# Substitutions in a nanobody against Bud emergence protein 1

The target is Bud emergence protein 1 from Saccharomycetales.

Target sequence: GPLGSLYAIVLYDFKAEKADELTTYVGENLFICAHHNCEWFIAKPIGRLGGPGLVPVGFVSIIDIATGYATGNDVIEDIKSVNLPTVQEWKSNIARYKASNISLGSVE

Starting nanobody, numbered sequentially along the chain: QVQLQESGGGLVQAGGSLRLSCAASGSDVSTYAMGWYRQAPGKQREFVAISWSSGTNYAGSVKGRFTISRDNAKNTVYLQMNSLEPEDTAVYYCNVKINNLLYWGQGTQVTVSA

Co-folded model of the target and the binder:
Amino acid sequence: GPLGSLYAIVLYDFKAEKADELTTYVGENLFICAHHNCEWFIAKPIGRLGGPGLVPVGFVSIIDIATGYATGNDVIEDIKSVNLPTVQEWKSNIARYKASNISLGSVE
Amino acid sequence: QVQLQESGGGLVQAGGSLRLSCAASGSDVSTYAMGWYRQAPGKQREFVAISWSSGTNYAGSVKGRFTISRDNAKNTVYLQMNSLEPEDTAVYYCNVKINNLLYWGQGTQVTVSA
């Protein structure tokens, strides 16, 4: 993926309650594009249509692509390892190419 | 490392209630997502409920009947199960996600008789 992305597997079902959230189910794979305060990821499903949308950090396990297993790191270590952008940084980069409709207000 | 101990399982008639507990030791789990899964004989382990810093969620089959809650002072998560049905019969497992890994309890048997 591009600089500042992660891969994850879903550990708990998450039901979107707001328009900018992504409903996702245990066992799905996600591409992780950004984070908000290390509490939420902007994620996009791999293998189906949907997203990007917010998923709680605690609902996914970050996969180390070199080993194929969960990293075992805390979230801050994984974010730093790939320089994962904040939601604001991600939105700024996307604005030149069409931004998603995700609003930070829905997670606050 | 963290250890999880479930309790509160047992035999109950359909329509009845049980409250499961999951006590954590070895680590303070108050800031981590904690949940419940269950496994009926011959079936895959399935998601039941999750509690995290901003809310809760439930599998569709238990929504409205089961309630997950926490007591952070006791380092414990609970599953209140009401209006139990025979299809709820399973071993119930507690888990917690720490440092990108799931840790599991040993499970507690819940049996719902018709």
């Amino acid at each position: 993926g591009p600089l500042g992305s992660l891969y994850a597997i879903v550990l708990y079902d998450f039901k979107a309650e707001k328009a900018d959230e992504l409903t996702t189910y245990v066992g799905e794979n996600l591409f992780i594009c950004a984070h908000h305060n290390c509490e939420w990821f902007i994620a996009k499903p791999i293998g189906r249509l949907g997203g990007p949308g917010l998923v709680p950090v605690g609902f996914v396990s970050i996969i180390d692509i070199a080993t194929g297993y969960a990293t075992g790191n805390d979230v801050i270590e994984d974010i730093k390892s790939v320089n994962l952008p904040t939601v604001q940084e991600w939105k700024s980069n996307i604005a030149r190419y069409k931004a998603s409709n995700i609003s930070l207000g829905s997670v606050e | 490392q963290v250890q999880l101990q479930e309790s509160g399982g047992g035999l109950v008639q359909a329509g009845g209630s049980l409250r499961l507990s999951c006590a954590a030791s070895g680590s303070d789990v108050s800031t981590y997502a904690m949940g419940w899964y269950r496994q009926a004989p011959g079936k895959q382990r399935e998601f039941v409920a999750i509690s995290w810093s901003s809310g809760t969620n439930y599998a569709g089959s238990v929504k409205g009947r089961f309630t997950i809650s926490r007591d952070n002072a006791k380092n414990t998560v609970y599953l209140q199960m009401n209006s139990l049905e025979p299809e709820d019969t399973a071993v119930y497992y507690c888990n917690v996600k720490i440092n990108n890994l799931l840790y599991w309890g040993q499970g507690t048997q819940v049996t719902v008789s018709a």

All structures and binding effects described here are predicted by computation rather than measured.

## N95→W + N99→Q

Should the binder carry N95→W + N99→Q, its predicted affinity will fall steeply. In the starting design, our first template, CDR3 residue N95 hydrogen-bonds to target Y12, while N99 rests against target N73 and D74. The variant has no reliable docked structure. Tryptophan may crowd Y12, but the longer glutamine could also contribute.

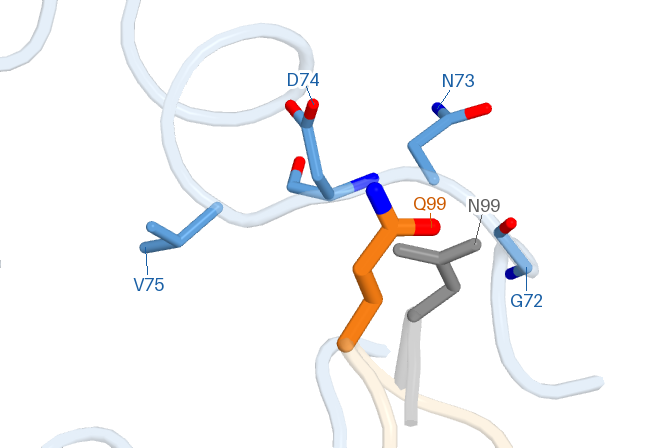
N99→Q near target N73 and D74, overlaid on the template's pose, with the old side chain gray, the new one orange and target residues blue. These views use one predicted model apiece and draw its polar contacts as dashes; some don't hold up in repeat predictions, and the text doesn't count them.

## I50→L + N95→Y

Once I50→L + N95→Y is in the sequence, affinity is expected to be much lower. I50 in CDR2 lies against target Y12 and F59. Leucine keeps its hydrophobicity but shifts the branch point, while tyrosine puts another large ring where N95 bonds to Y12. Both may disturb the fit around that residue, and the template stays.

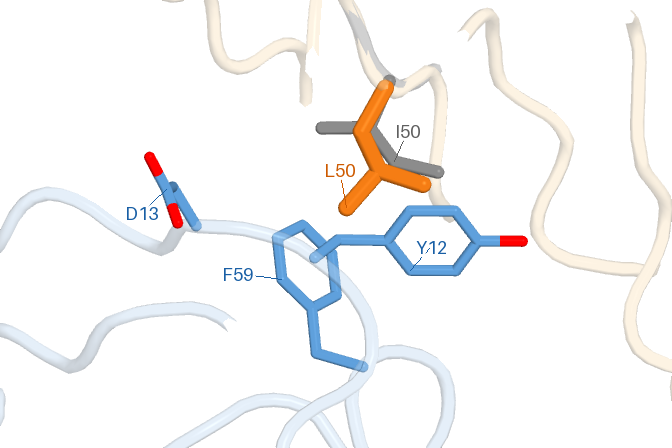
I50→L beside target Y12 and F59, overlaid on the template's pose.

## K97→T + N100→Q

Our model suggests that K97→T + N100→Q severely hinders recognition of the target. In the template's CDR3, K97 hydrogen-bonds to the backbone of target V57 and V60, and N100 bonds to S61, T71 and the I62 backbone. No dependable binding mode emerges for the variant. Threonine is probably too short to replace lysine, and glutamine may overshoot asparagine's partners.

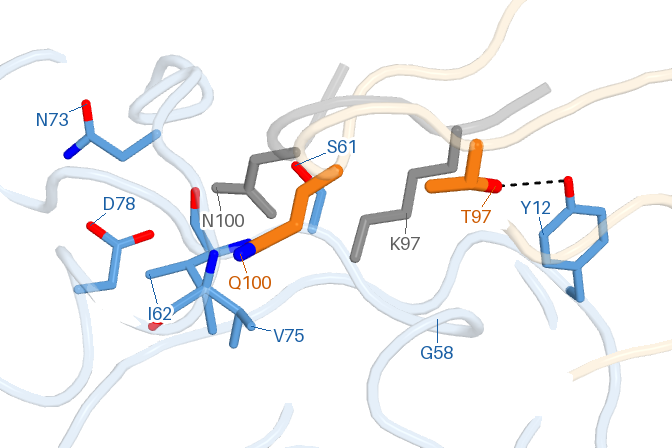
K97→T + N100→Q with target G58, S61 and I62.

## N57→K + K97→Q

Owing to N57→K + K97→Q, the modelled complex weakens greatly. N57 in CDR2 hydrogen-bonds to the backbone of target D13, a bond that a long lysine might not preserve. Glutamine at binder position 97 lacks the reach and charged tip that suit backbone carbonyls. Either loss could matter, and neither substitution is kept.

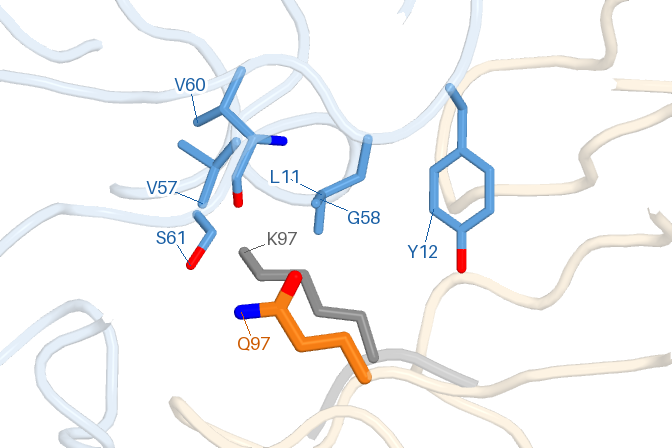
K97→Q near target L11, V57 and V60, overlaid on the template's pose.

## N57→S + L101→F

If you make N57→S + L101→F in this binder, predicted binding goes up. Serine preserves the hydrogen bond to the target's D13 backbone and adds contact with F59. In CDR3, L101 touches only target G72, whereas phenylalanine's broader ring also covers A70. Each position gains a contact, so the credit cannot be divided. This variant becomes the template.

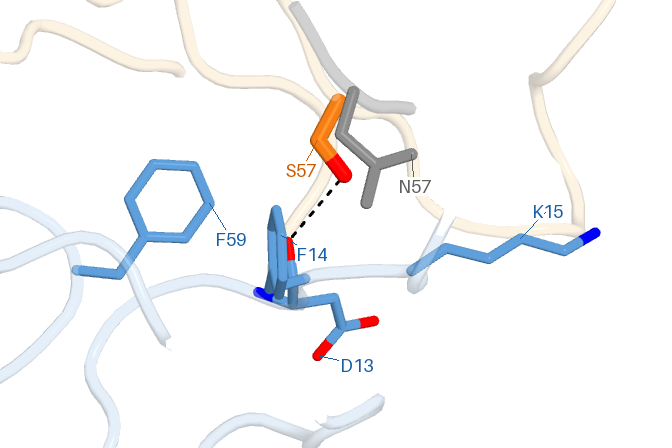
N57→S beside target D13, F14 and F59.

## W52→Y + S57→T

Should the binder carry W52→Y + S57→T, its computed affinity will drop sharply. W52 in CDR2 spans target F14, P56 and F59, a hydrophobic patch that tyrosine's smaller ring may cover less well. Threonine retains the hydroxyl of S57 but adds a methyl group near target F59. Conservative as both look, the variant cannot be placed with confidence.

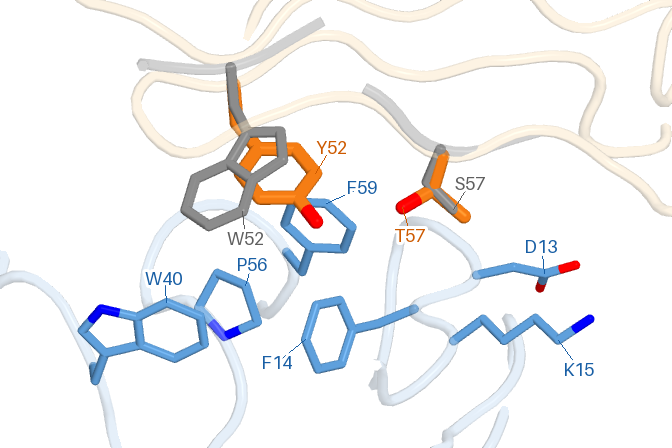
W52→Y + S57→T near target D13, F14, P56 and F59, overlaid on the template's pose.

## S57→D + N99→Q

Once S57→D + N99→Q is in the sequence, predicted affinity is far lower. Aspartate brings negative charge toward target D13 and, unlike serine, cannot normally donate a side-chain hydrogen bond. N99→Q again lengthens the residue facing target N73 and D74, but without a test on its own, its effect remains uncertain. The template is unchanged.

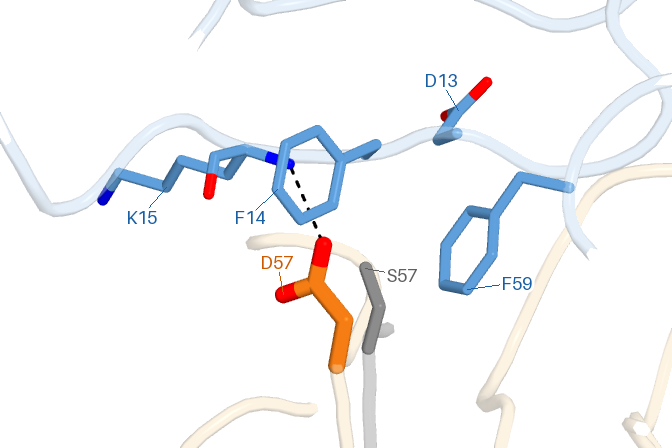
S57→D beside target D13, K15 and F59.

## W52→F + L102→S

Our model suggests that W52→F + L102→S strongly impairs recognition of the target. Phenylalanine offers less surface than tryptophan to target F14, P56 and F59. Serine removes the hydrophobic side chain with which CDR3 residue L102 meets target L11. Less buried nonpolar surface is a plausible reason that no convincing complex is found.

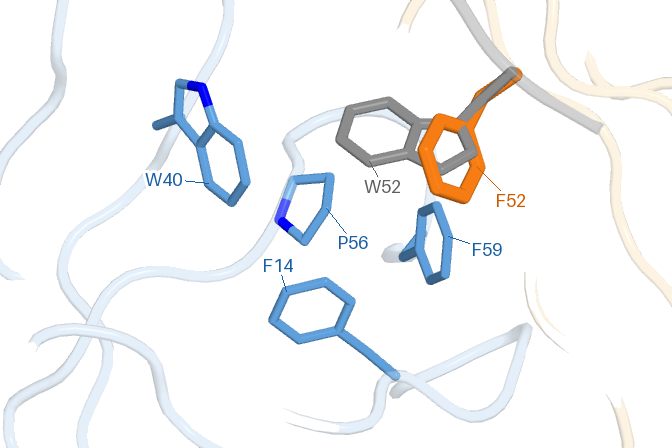
W52→F near target F14, P56 and F59, overlaid on the template's pose.

## F101→E + L102→P

Owing to F101→E + L102→P, the predicted complex becomes much weaker. Glutamate replaces the ring lying over target A70 and G72 with a charge that is costly to bury. Proline gives up the leucine that touches target L11 and restricts the CDR3 backbone. Both lost packing and a distorted loop are possible, and the pair is discarded.

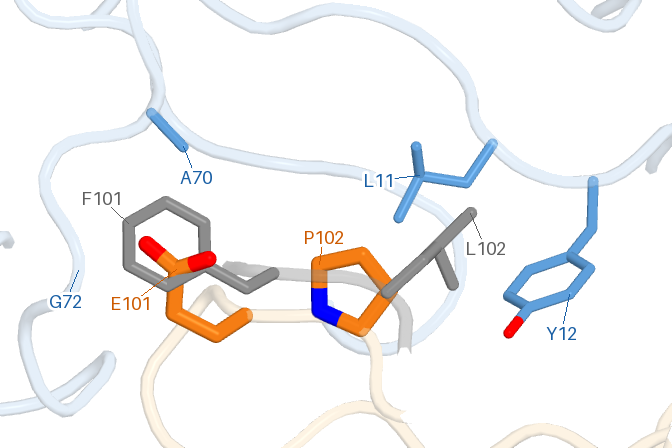
F101→E + L102→P with target L11, A70 and G72.

## G35→M + N100→I

If you make G35→M + N100→I in this binder, modelled binding goes down heavily. G35 in CDR1 only grazes target Y12, and there may be no room for methionine. In this template, N100 hydrogen-bonds to target S61, T71 and D78 and to the backbone of I62 and N73. Its bond to S61 uses the binder's backbone, but isoleucine cannot replace those made by the amide side chain.

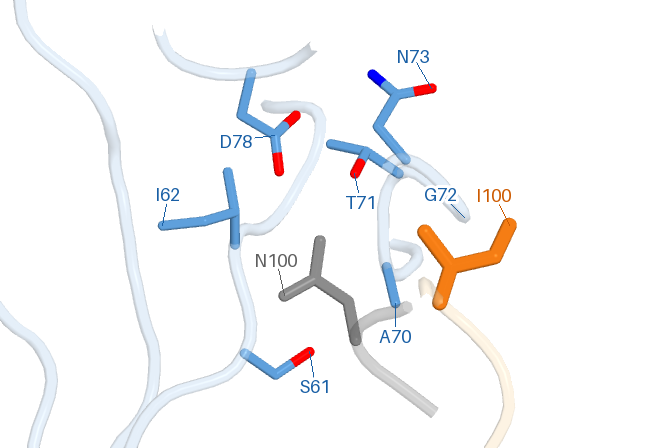
N100→I among target S61, I62, T71, N73 and D78, overlaid on the template's pose.

## A33→R + S57→N

Should the binder carry A33→R + S57→N, its affinity is predicted to fall a long way. A33 in CDR1 lightly brushes target Y12 and G58. Asparagine at binder position 57 already bonds to the target's D13 backbone in the starting design, so suspicion falls mainly on arginine, which is probably too bulky for its site. The template keeps A33 and S57.

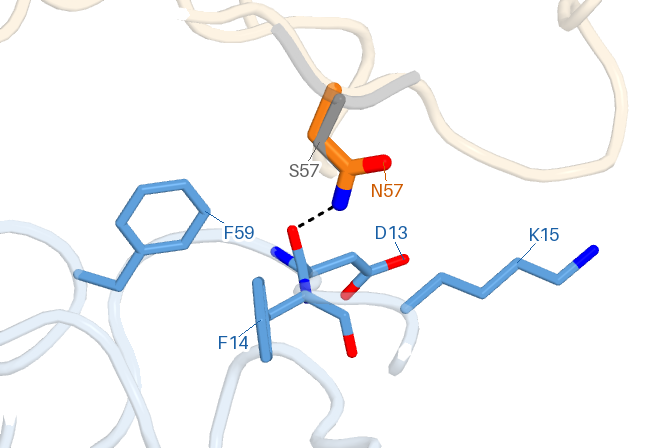
S57→N beside target D13, F14 and F59.

## W52→K + N100→K

Once W52→K + N100→K is in the sequence, computed affinity is greatly reduced. One lysine removes the aromatic cover from target F14, P56 and F59. The other might pair with target D78, but its side chain cannot both donate and accept hydrogen bonds as that of N100 does. Two well-connected residues change together, and the docking becomes uncertain.

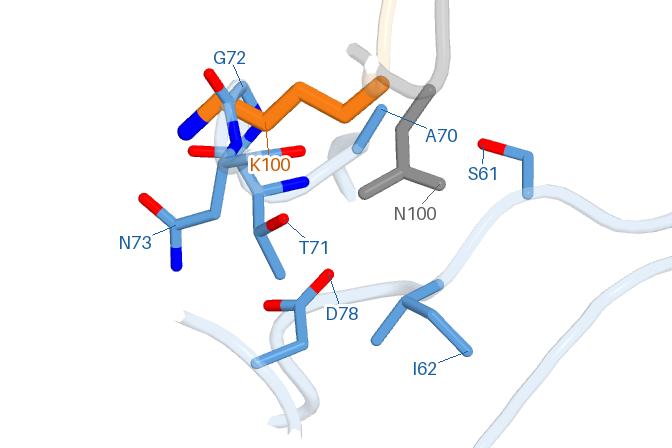
N100→K near target I62, T71 and D78, overlaid on the template's pose.

## G35→F + N95→D

Our model suggests that G35→F + N95→D badly hampers recognition of the target. Both positions face target Y12. Phenylalanine adds a ring where glycine has no side chain, while aspartate keeps the shape of N95 but introduces a charge. Crowding or charge burial could explain the result, which leaves the template in place.

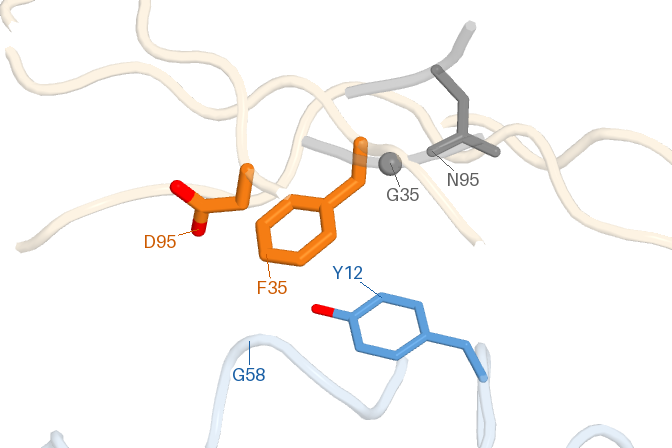
G35→F + N95→D near target Y12 and G58.

## S57→W + L102→F

Owing to S57→W + L102→F, the complex is expected to weaken drastically. Tryptophan replaces the small hydroxyl bonded to the target's D13 backbone, and phenylalanine enlarges the side chain against target L11. With no trustworthy structure for the variant, poor fit is only an inference, but added aromatic surface does not help this pair.

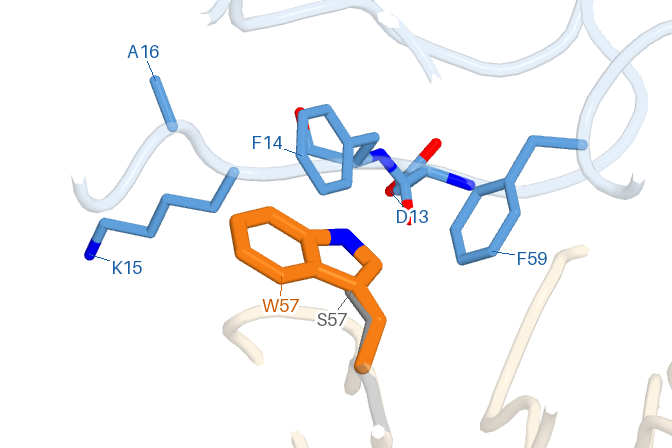
S57→W near target D13, K15 and F59, overlaid on the template's pose.

## G55→K + V96→F

If you make G55→K + V96→F in this binder, predicted binding goes up substantially. G55 in CDR2 has no lasting contact with the target. Lysine forms a salt bridge with target E39 and lies along W40, P56 and F59, putting both its charge and its hydrocarbon stem to use. Binder W52 also gains contacts with target E39 and V57, and binder A33 with target Y12.

In CDR3, F96 only skims target Y12, just as valine does. The contacts therefore point to lysine as the likelier cause, and both substitutions enter the template.

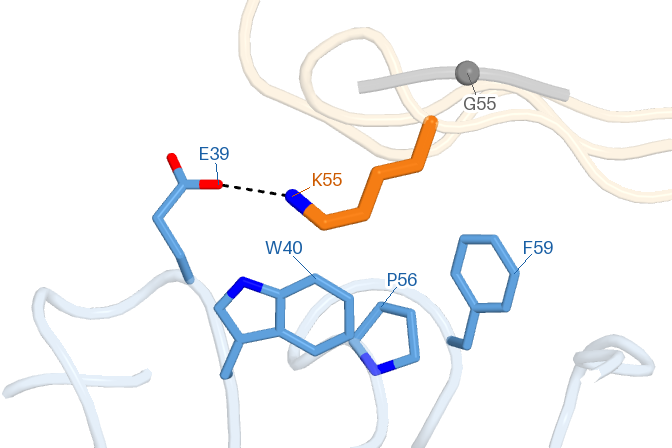
G55→K with target E39, W40, P56 and F59.

## T31→S + F96→V

Should the binder carry T31→S + F96→V, its predicted affinity will rise. Neither threonine nor serine at CDR1 position 31 makes a persistent target contact, and the restored V96 remains at the fringe of target Y12. Binder A33 shifts from target Y12 to G58, but the contacts do not clearly explain the gain. Both substitutions are kept, and the result suggests that the preceding improvement does not require F96.

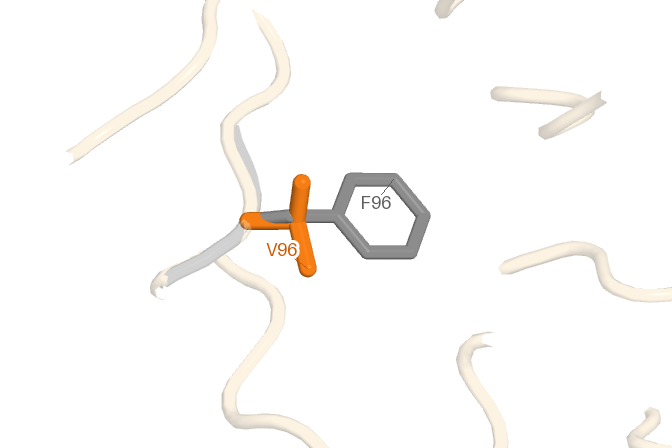
F96→V, with no target residue close enough to be drawn.

## The final design

The best design carries T31→S + G55→K + N57→S + L101→F. Its interface is modelled with confidence, and its predicted binding is far better than that of the starting nanobody.

Final sequence: QVQLQESGGGLVQAGGSLRLSCAASGSDVSSYAMGWYRQAPGKQREFVAISWSSKTSYAGSVKGRFTISRDNAKNTVYLQMNSLEPEDTAVYYCNVKINNFLYWGQGTQVTVSA

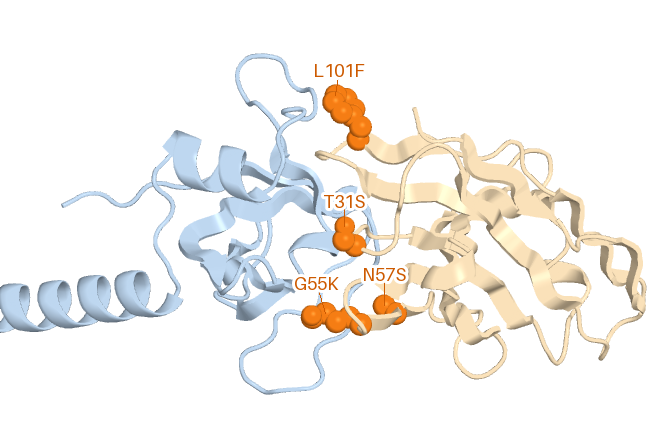
The final complex, with the target pale blue, the binder pale orange and side chains that differ from the start as orange spheres.

## What the target wants from a binder

Around target L11, Y12 and D13, the predictions favor close packing with precisely placed polar groups. Binder framework residues Y37 and F47, together with I50, surround target Y12. Binder N95 supplies a neutral hydrogen bond to Y12, L102 covers L11, and a small S57 bonds to the D13 backbone.

At target P56 and F59, the favored binder offers the broad ring of W52 and the long stem of K55. Neighboring target E39 pairs with that lysine's charge and hydrogen-bonds to binder S53. Along CDR3, the predictions favor K97 for reaching the target's V57 and V60 backbone, a compact N100 amide for the polar network around I62, T71, N73 and D78, and a hydrophobic F101 over A70 and G72.

The predictions disfavor variants that add bulk at binder positions 33, 35 or 95, put charge or bulk at 57, or replace W52, K97, N100 or L102. Because substitutions come in pairs, these cautions do not establish the cost of any single one. The largest predicted gain accompanies a new side chain at a previously unused position, with the existing anchors left in place.